# Editing a minibinder against ribosomal protein bS6

The target was small ribosomal subunit protein bS6 from Erythrobacteraceae.

Target: MALYEHVFLARQDLSQAQVDALAAAATEIVEANAGKVTKTETWGLKSLAYKIDRNRKAHFVMLNIEGPGSLVAELERQNRINEDIIRWLTIAVDEEEEGPSVMMRKNDRDRKRRSDREERN

Starting binder: GSLRELLNLQVDLLAGGDMSMAEMKASLKQIKDHIERNFKKGSDDWKLGMKYYKMMKDEVDAQ

All structures and binding changes here were computed by a model, not measured.

## Methionine 24 to glutamine

Upon changing binder methionine 24 to glutamine, the complex was predicted to form more readily. Methionine, in helix 2, had only packed against target Ala49. Glutamine kept that contact and hydrogen-bonded to the alanine's backbone, which probably explained the gain. This mutant became the current lead.

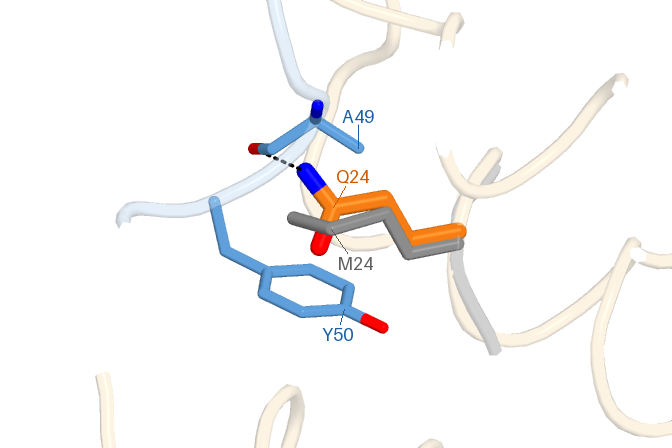
Methionine 24 to glutamine near target Ala49 and Tyr50, with the old side chain gray, the new orange and target residues blue. Dashes in these pictures mark polar contacts in a single prediction; only those that persist from model to model count as bonds in the text.

## Valine 11 to phenylalanine

With Phe11 in helix 1, the binder was predicted to underperform the current lead, which stayed unchanged. Valine had nestled against target Val7, Trp43 and Phe60. The ring traded Phe60 for Leu89, and binder Leu7 lost target Val7, suggesting crowding.

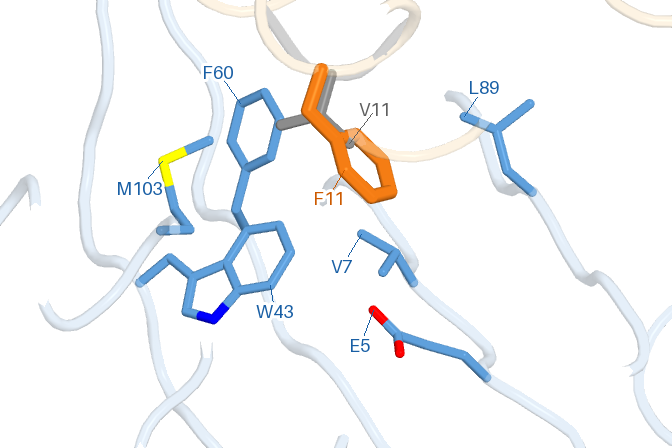
Valine 11 to phenylalanine near target Val7, Trp43, Phe60 and Leu89.

## Asparagine 8 to proline

Against the target, the Pro8 form performed far worse than the current lead in the model. Asparagine had grazed target Val102, whereas proline rested on Met103. New contacts appeared elsewhere, but proline lacks a backbone amide hydrogen and may have distorted helix 1.

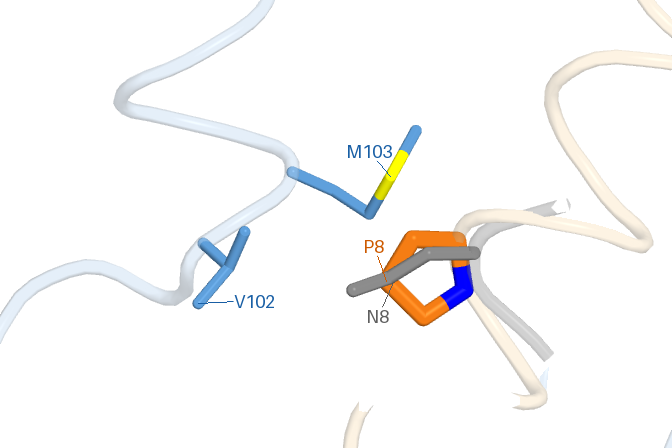
Asparagine 8 to proline near target Val102 and Met103.

## Glutamine 63 to threonine

Upon changing the binder's last residue to threonine, the modelled complex formed less readily. Glutamine had brushed target Ala49 and Tyr50, and threonine reached only Tyr50. Such faint contacts explained little.

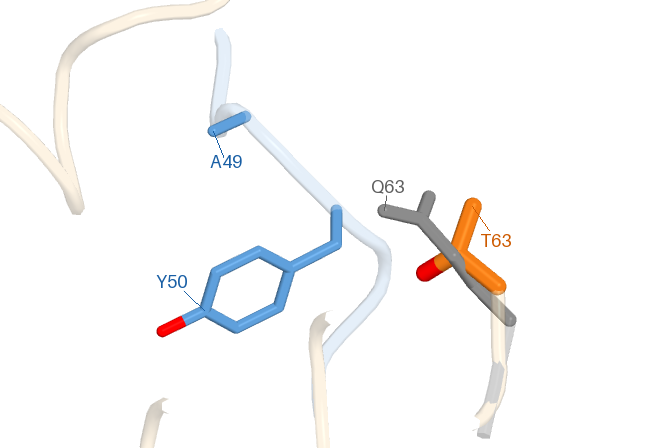
Glutamine 63 to threonine near target Ala49 and Tyr50.

## Leucine 14 to arginine

With Arg14 in helix 1, the binder fell far below the current lead in predicted binding, and could not be placed reliably. Leucine had sat against target Phe60 and Leu89, its backbone hydrogen-bonded to Ala49. This version of the binder may have been unable to accommodate a charge there.

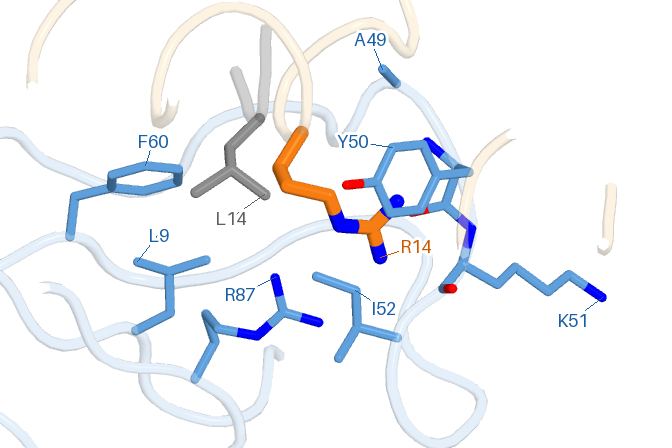
Leucine 14 to arginine, overlaid on the earlier pose, near target Ala49, Phe60 and Arg87.

## Methionine 56 to leucine

The Leu56 form was predicted to perform worse than the current lead. Both side chains, in helix 3, only skimmed target Tyr50 and Arg87, leaving the loss unexplained.

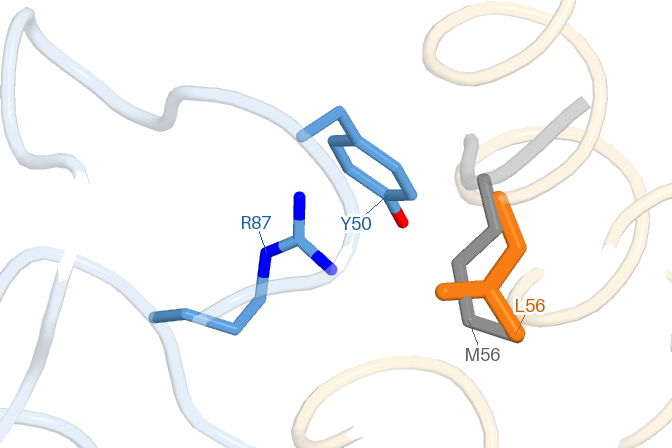
Methionine 56 to leucine near target Tyr50 and Arg87.

## Arginine 4 to proline, leucine 14 to valine, glycine 17 to lysine

Upon these edits, the complex was predicted to form far less readily, with no dependable pose. Binder Arg4, in helix 1, had formed salt bridges with target Glu5 and Glu97, which proline could not replace. Valine shortened a hydrophobic contact, and lysine displaced a loop glycine that had bonded backbone to backbone with target Ser47. Any could have been responsible.

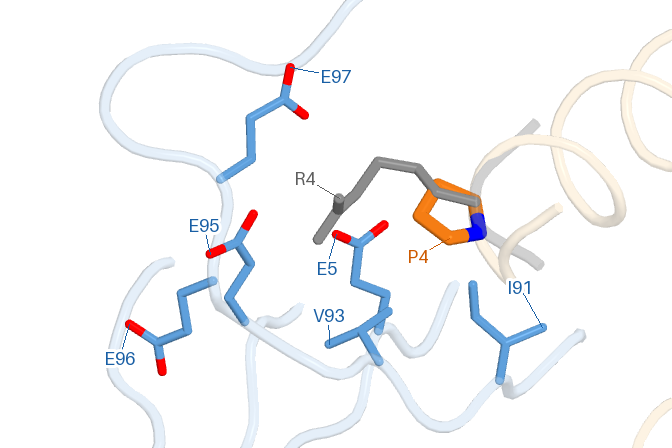
Arginine 4 to proline, overlaid on the earlier pose, near target Glu5, Glu95 and Glu97.

## Arginine 4 to leucine, glycine 17 to tryptophan, tyrosine 52 to valine

With Leu4, Trp17 and Val52 in place, the modelled binder badly underperformed the current lead and found no convincing position. The edits removed Arg4's charge, added bulk to the loop, and replaced a helix 3 tyrosine that had contacted target Leu89 and the Thr90 backbone. Their effects could not be separated.

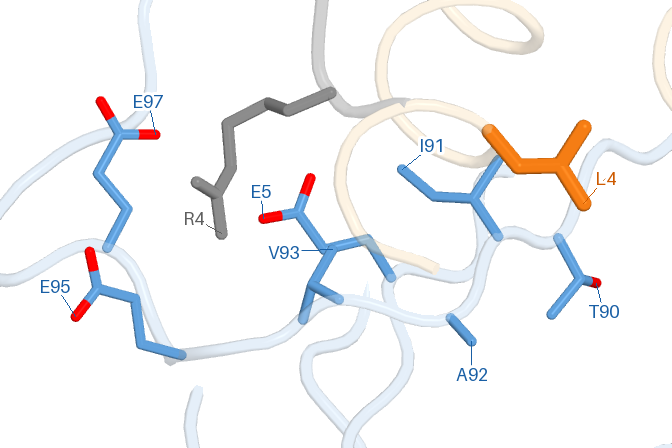
Arginine 4 to leucine, overlaid on the earlier pose, near target Glu5, Glu95 and Glu97.

## Glutamine 63 to isoleucine

The Ile63 form performed far worse than the current lead in the prediction. Isoleucine packed against target Tyr50, which glutamine had only brushed, so contacts did not explain the drop. Like threonine, it branches beside the backbone, a shape this terminus perhaps disfavored.

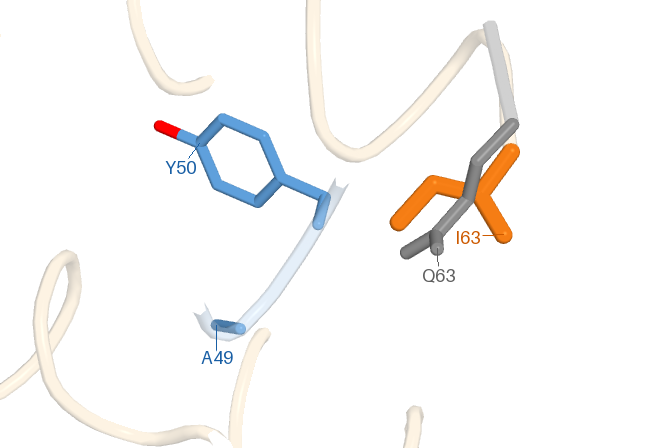
Glutamine 63 to isoleucine near target Ala49 and Tyr50.

## Arginine 4 to glutamate, asparagine 8 to leucine, glutamine 24 to arginine

Upon these edits, the computed complex formed far less readily. Binder Leu8 leaned on target Val102, and Arg24 preserved glutamine's contacts with Ala49. Glu4, however, put negative charge beside target Glu5 and Glu97. Repulsion was the likeliest cause, though it was not tested alone.

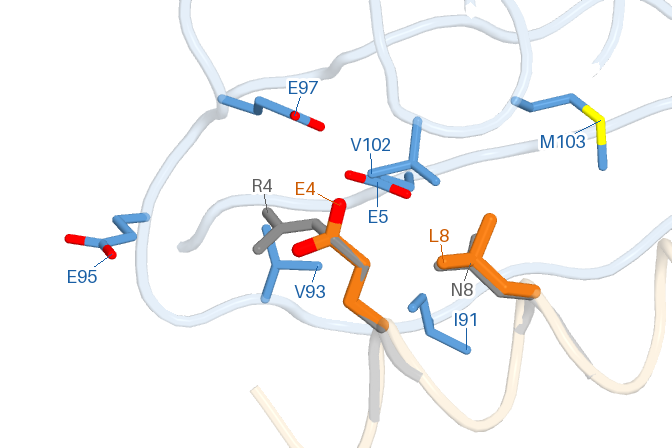
Arginine 4 to glutamate and asparagine 8 to leucine near target Glu5, Glu97 and Val102.

## Arginine 4 to tyrosine, leucine 7 to phenylalanine, leucine 48 to phenylalanine

With these aromatics in place, the binder was predicted to trail the current lead by far, and its placement was uncertain. Binder Leu7, in helix 1, had fitted against target Val7, Leu89 and Ile91, while Leu48, in helix 3, had grazed Thr90. Added bulk, the loss of Arg4's charge, or both may have mattered.

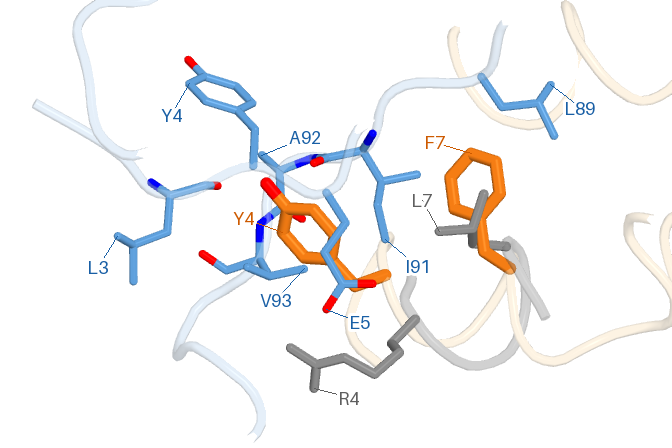
Arginine 4 to tyrosine and leucine 7 to phenylalanine, overlaid on the earlier pose, near target Glu5, Leu89 and Ile91.

## Leucine 7 to arginine

Against the target, the Arg7 form was predicted to perform better than the current lead, and replaced it. Arginine gave up target Leu89 but still packed against Val7 and Ile91, while its charged tip paired with Glu5. That salt bridge apparently outweighed binder Tyr52 losing its hydrogen bond to target Thr90.

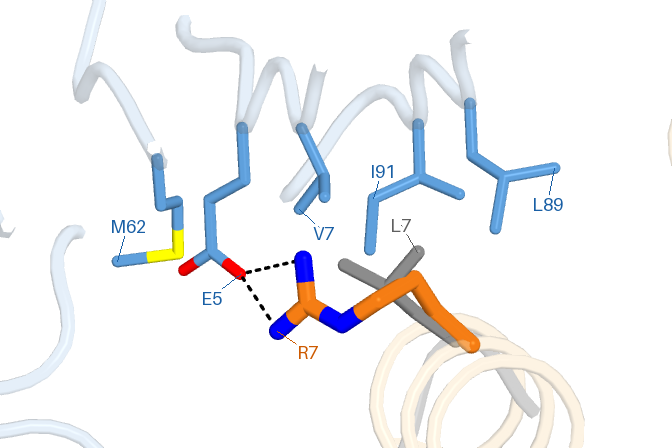
Leucine 7 to arginine near target Glu5, Val7 and Ile91.

## Leucine 3 to proline

Upon changing leucine 3 to proline, the modelled complex formed less readily. Leucine, at the start of helix 1, had rested on target Ile91, whereas proline only skimmed Ile91, Ala92 and Val93. The looser fit plausibly cost more than new contacts elsewhere returned.

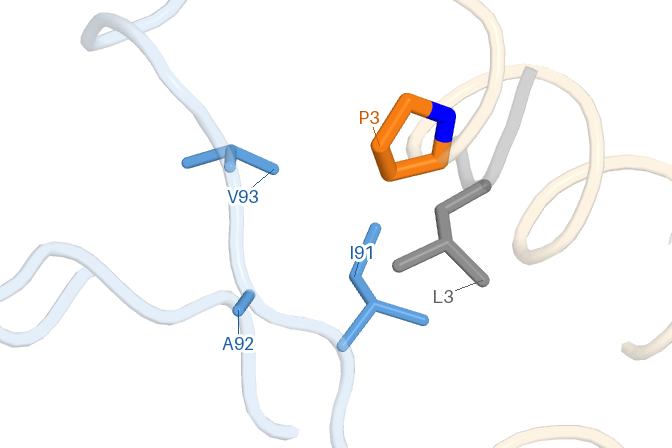
Leucine 3 to proline near target Ile91, Ala92 and Val93.

## Alanine 15 to leucine

With Leu15 in helix 1, the binder underperformed the current lead in the model. Both residues contacted target Lys46 and Phe60, so the extra bulk found no new partner. Contacts added elsewhere left the loss unexplained.

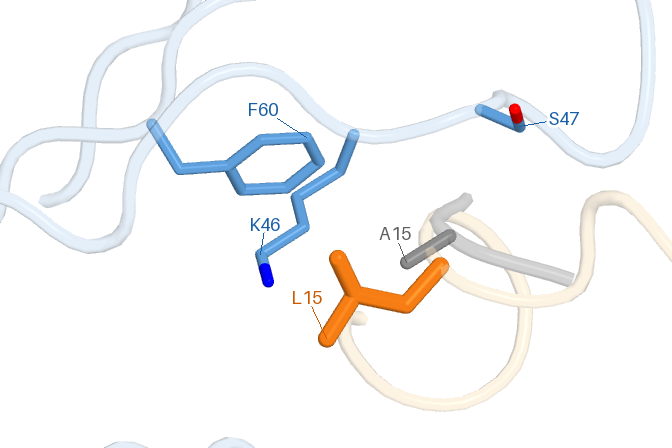
Alanine 15 to leucine near target Lys46 and Phe60.

## Glutamine 10 to leucine

The Leu10 form was predicted to perform on a par with the current lead, and was not kept. In helix 1, leucine settled against target Leu89, which glutamine had grazed, and binder Tyr52 regained its hydrogen bond. Hydrophobic packing suited this spot but brought no clear advantage.

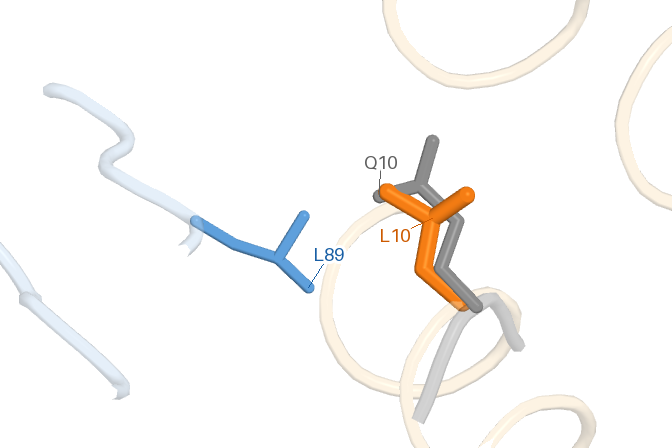
Glutamine 10 to leucine near target Leu89.

## Leucine 13 to phenylalanine, leucine 14 to phenylalanine, glutamate 59 to arginine

Upon these edits, the complex was predicted to form less readily. Binder Phe13 packed against target Ala49, and Phe14 left Phe60 for a patch including Leu9, Tyr50 and Ile52. In helix 3, Arg59 forfeited glutamate's salt bridge with target Arg87 and hydrogen bond to Tyr50, bonding to the Lys51 backbone instead. Binder Gln24 also lost target Ala49. Together, these polar losses may have outweighed the added packing.

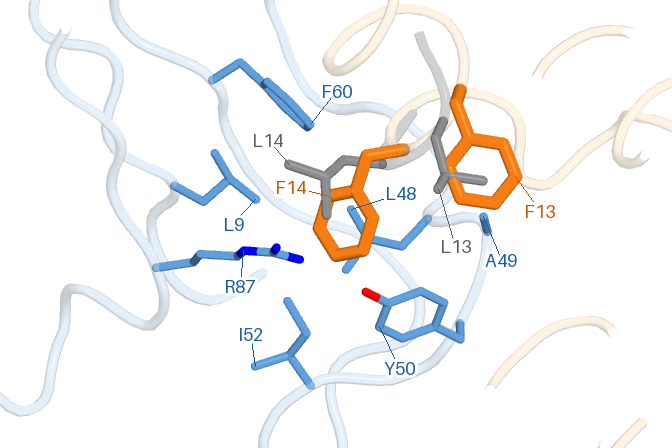
Leucines 13 and 14 to phenylalanine near target Leu9, Ala49, Tyr50 and Ile52.

## Leucine 3 to proline, glutamine 10 to leucine, leucine 48 to threonine

With Pro3, Leu10 and Thr48 in place, the binder was predicted to outperform the current lead, and all three were carried forward. Proline moved from target Ile91 to Val93, Leu10 packed against Leu89, and Thr48 brushed Thr90 and Ile91. Binder Gly1 gained a hydrogen bond to target Glu95, and binder Leu6 took over Ile91. Neither Pro3 nor Leu10 had helped alone, so the gain may have come from Thr48 or from the combination.

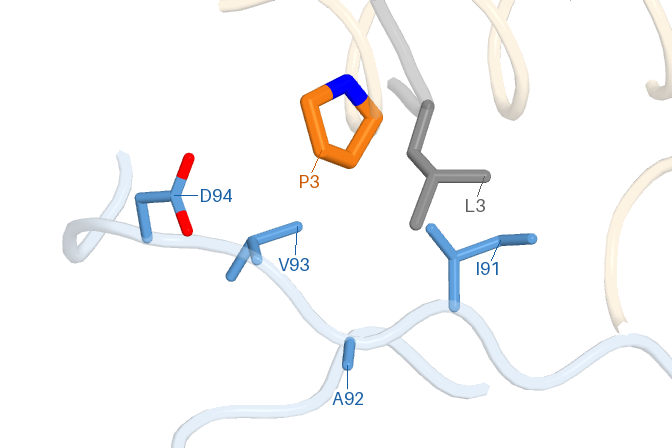
Leucine 3 to proline near target Ile91, Val93 and Asp94.

## Proline 3 to lysine, leucine 10 to methionine, lysine 25 to leucine

This form performed on a par with the current lead in the model, and was set aside. Binder Lys3 left target Val93 for a salt bridge with Asp94, and Met10 reached both Leu89 and Ile91. Position 25, in helix 2, made no lasting target contact either way. Lost contacts at binder Gly1, Leu6 and Val11 perhaps offset the gains.

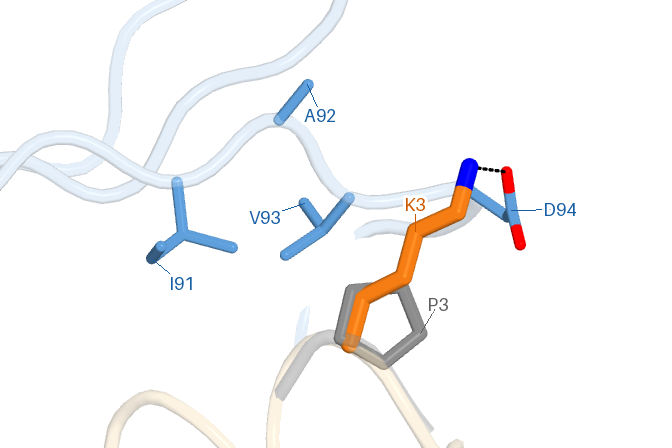
Proline 3 to lysine near target Val93 and Asp94.

## Leucine 14 to arginine, revisited

Upon changing leucine 14 to arginine in the current lead, the complex was predicted to form about as readily, and leucine stayed. Arginine kept target Ala49 and Phe60 and hydrogen-bonded to Tyr50, but lost Leu9 and Leu89 and approached the like-charged Arg87. The edits accepted since its earlier failure may have anchored the binder enough to tolerate this trade.

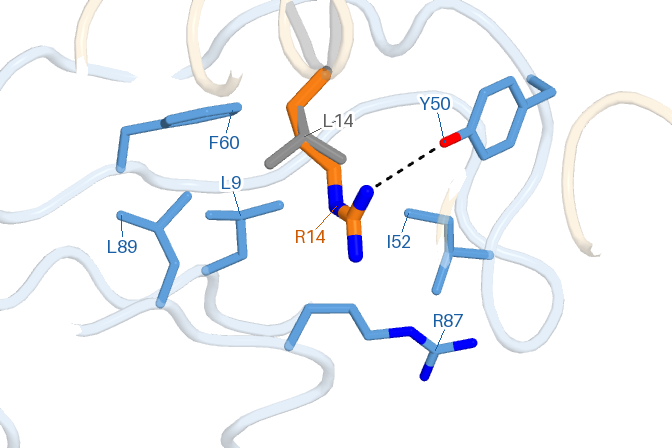
Leucine 14 to arginine near target Tyr50, Phe60 and Arg87.

## What the predictions favor

The best design carried Pro3, Arg7, Leu10, Gln24 and Thr48. It had a confidently modelled interface and was predicted to bind far better than the start.

Final binder: GSPRELRNLLVDLLAGGDMSMAEQKASLKQIKDHIERNFKKGSDDWKTGMKYYKMMKDEVDAQ

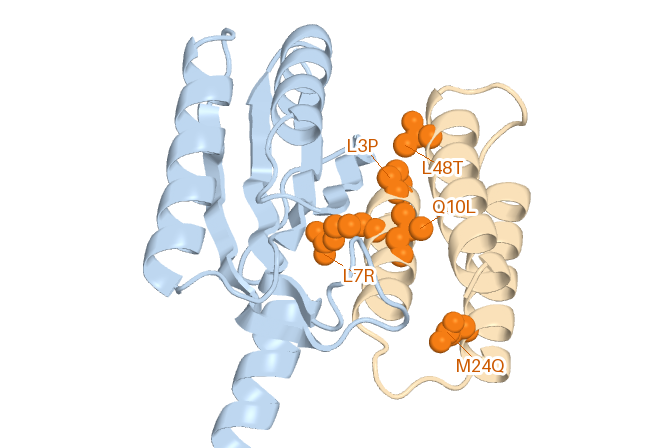
The final complex, with the target pale blue, the binder pale orange and changed side chains as orange spheres.

The predictions favor arginines at binder positions 4 and 7, facing the target's acidic Glu5, Glu95 and Glu97. Every mutant lacking Arg4 fared far worse, though each carried other edits. Along helix 1, they favor modest hydrophobic side chains: Leu10, Val11, Leu14 and Ala15 covered target Leu89, Val7, Trp43 and Phe60.

The target's exposed loop backbone suited hydrogen bonds, at Ser47 from binder Gly17 and at Ala49 from binder Leu14 and Gln24. In helix 3, the best design kept Tyr52 against target Leu89 and Ile91, and acidic Glu59 against target Tyr50 and Arg87.

The predictions argue against negative charge at binder position 4, proline at 8, added bulk at 11 or 15, leucine at 56, and threonine or isoleucine at 63. Positions 3 and 14 depended on the surrounding sequence, so edits there are best judged afresh in each new lead.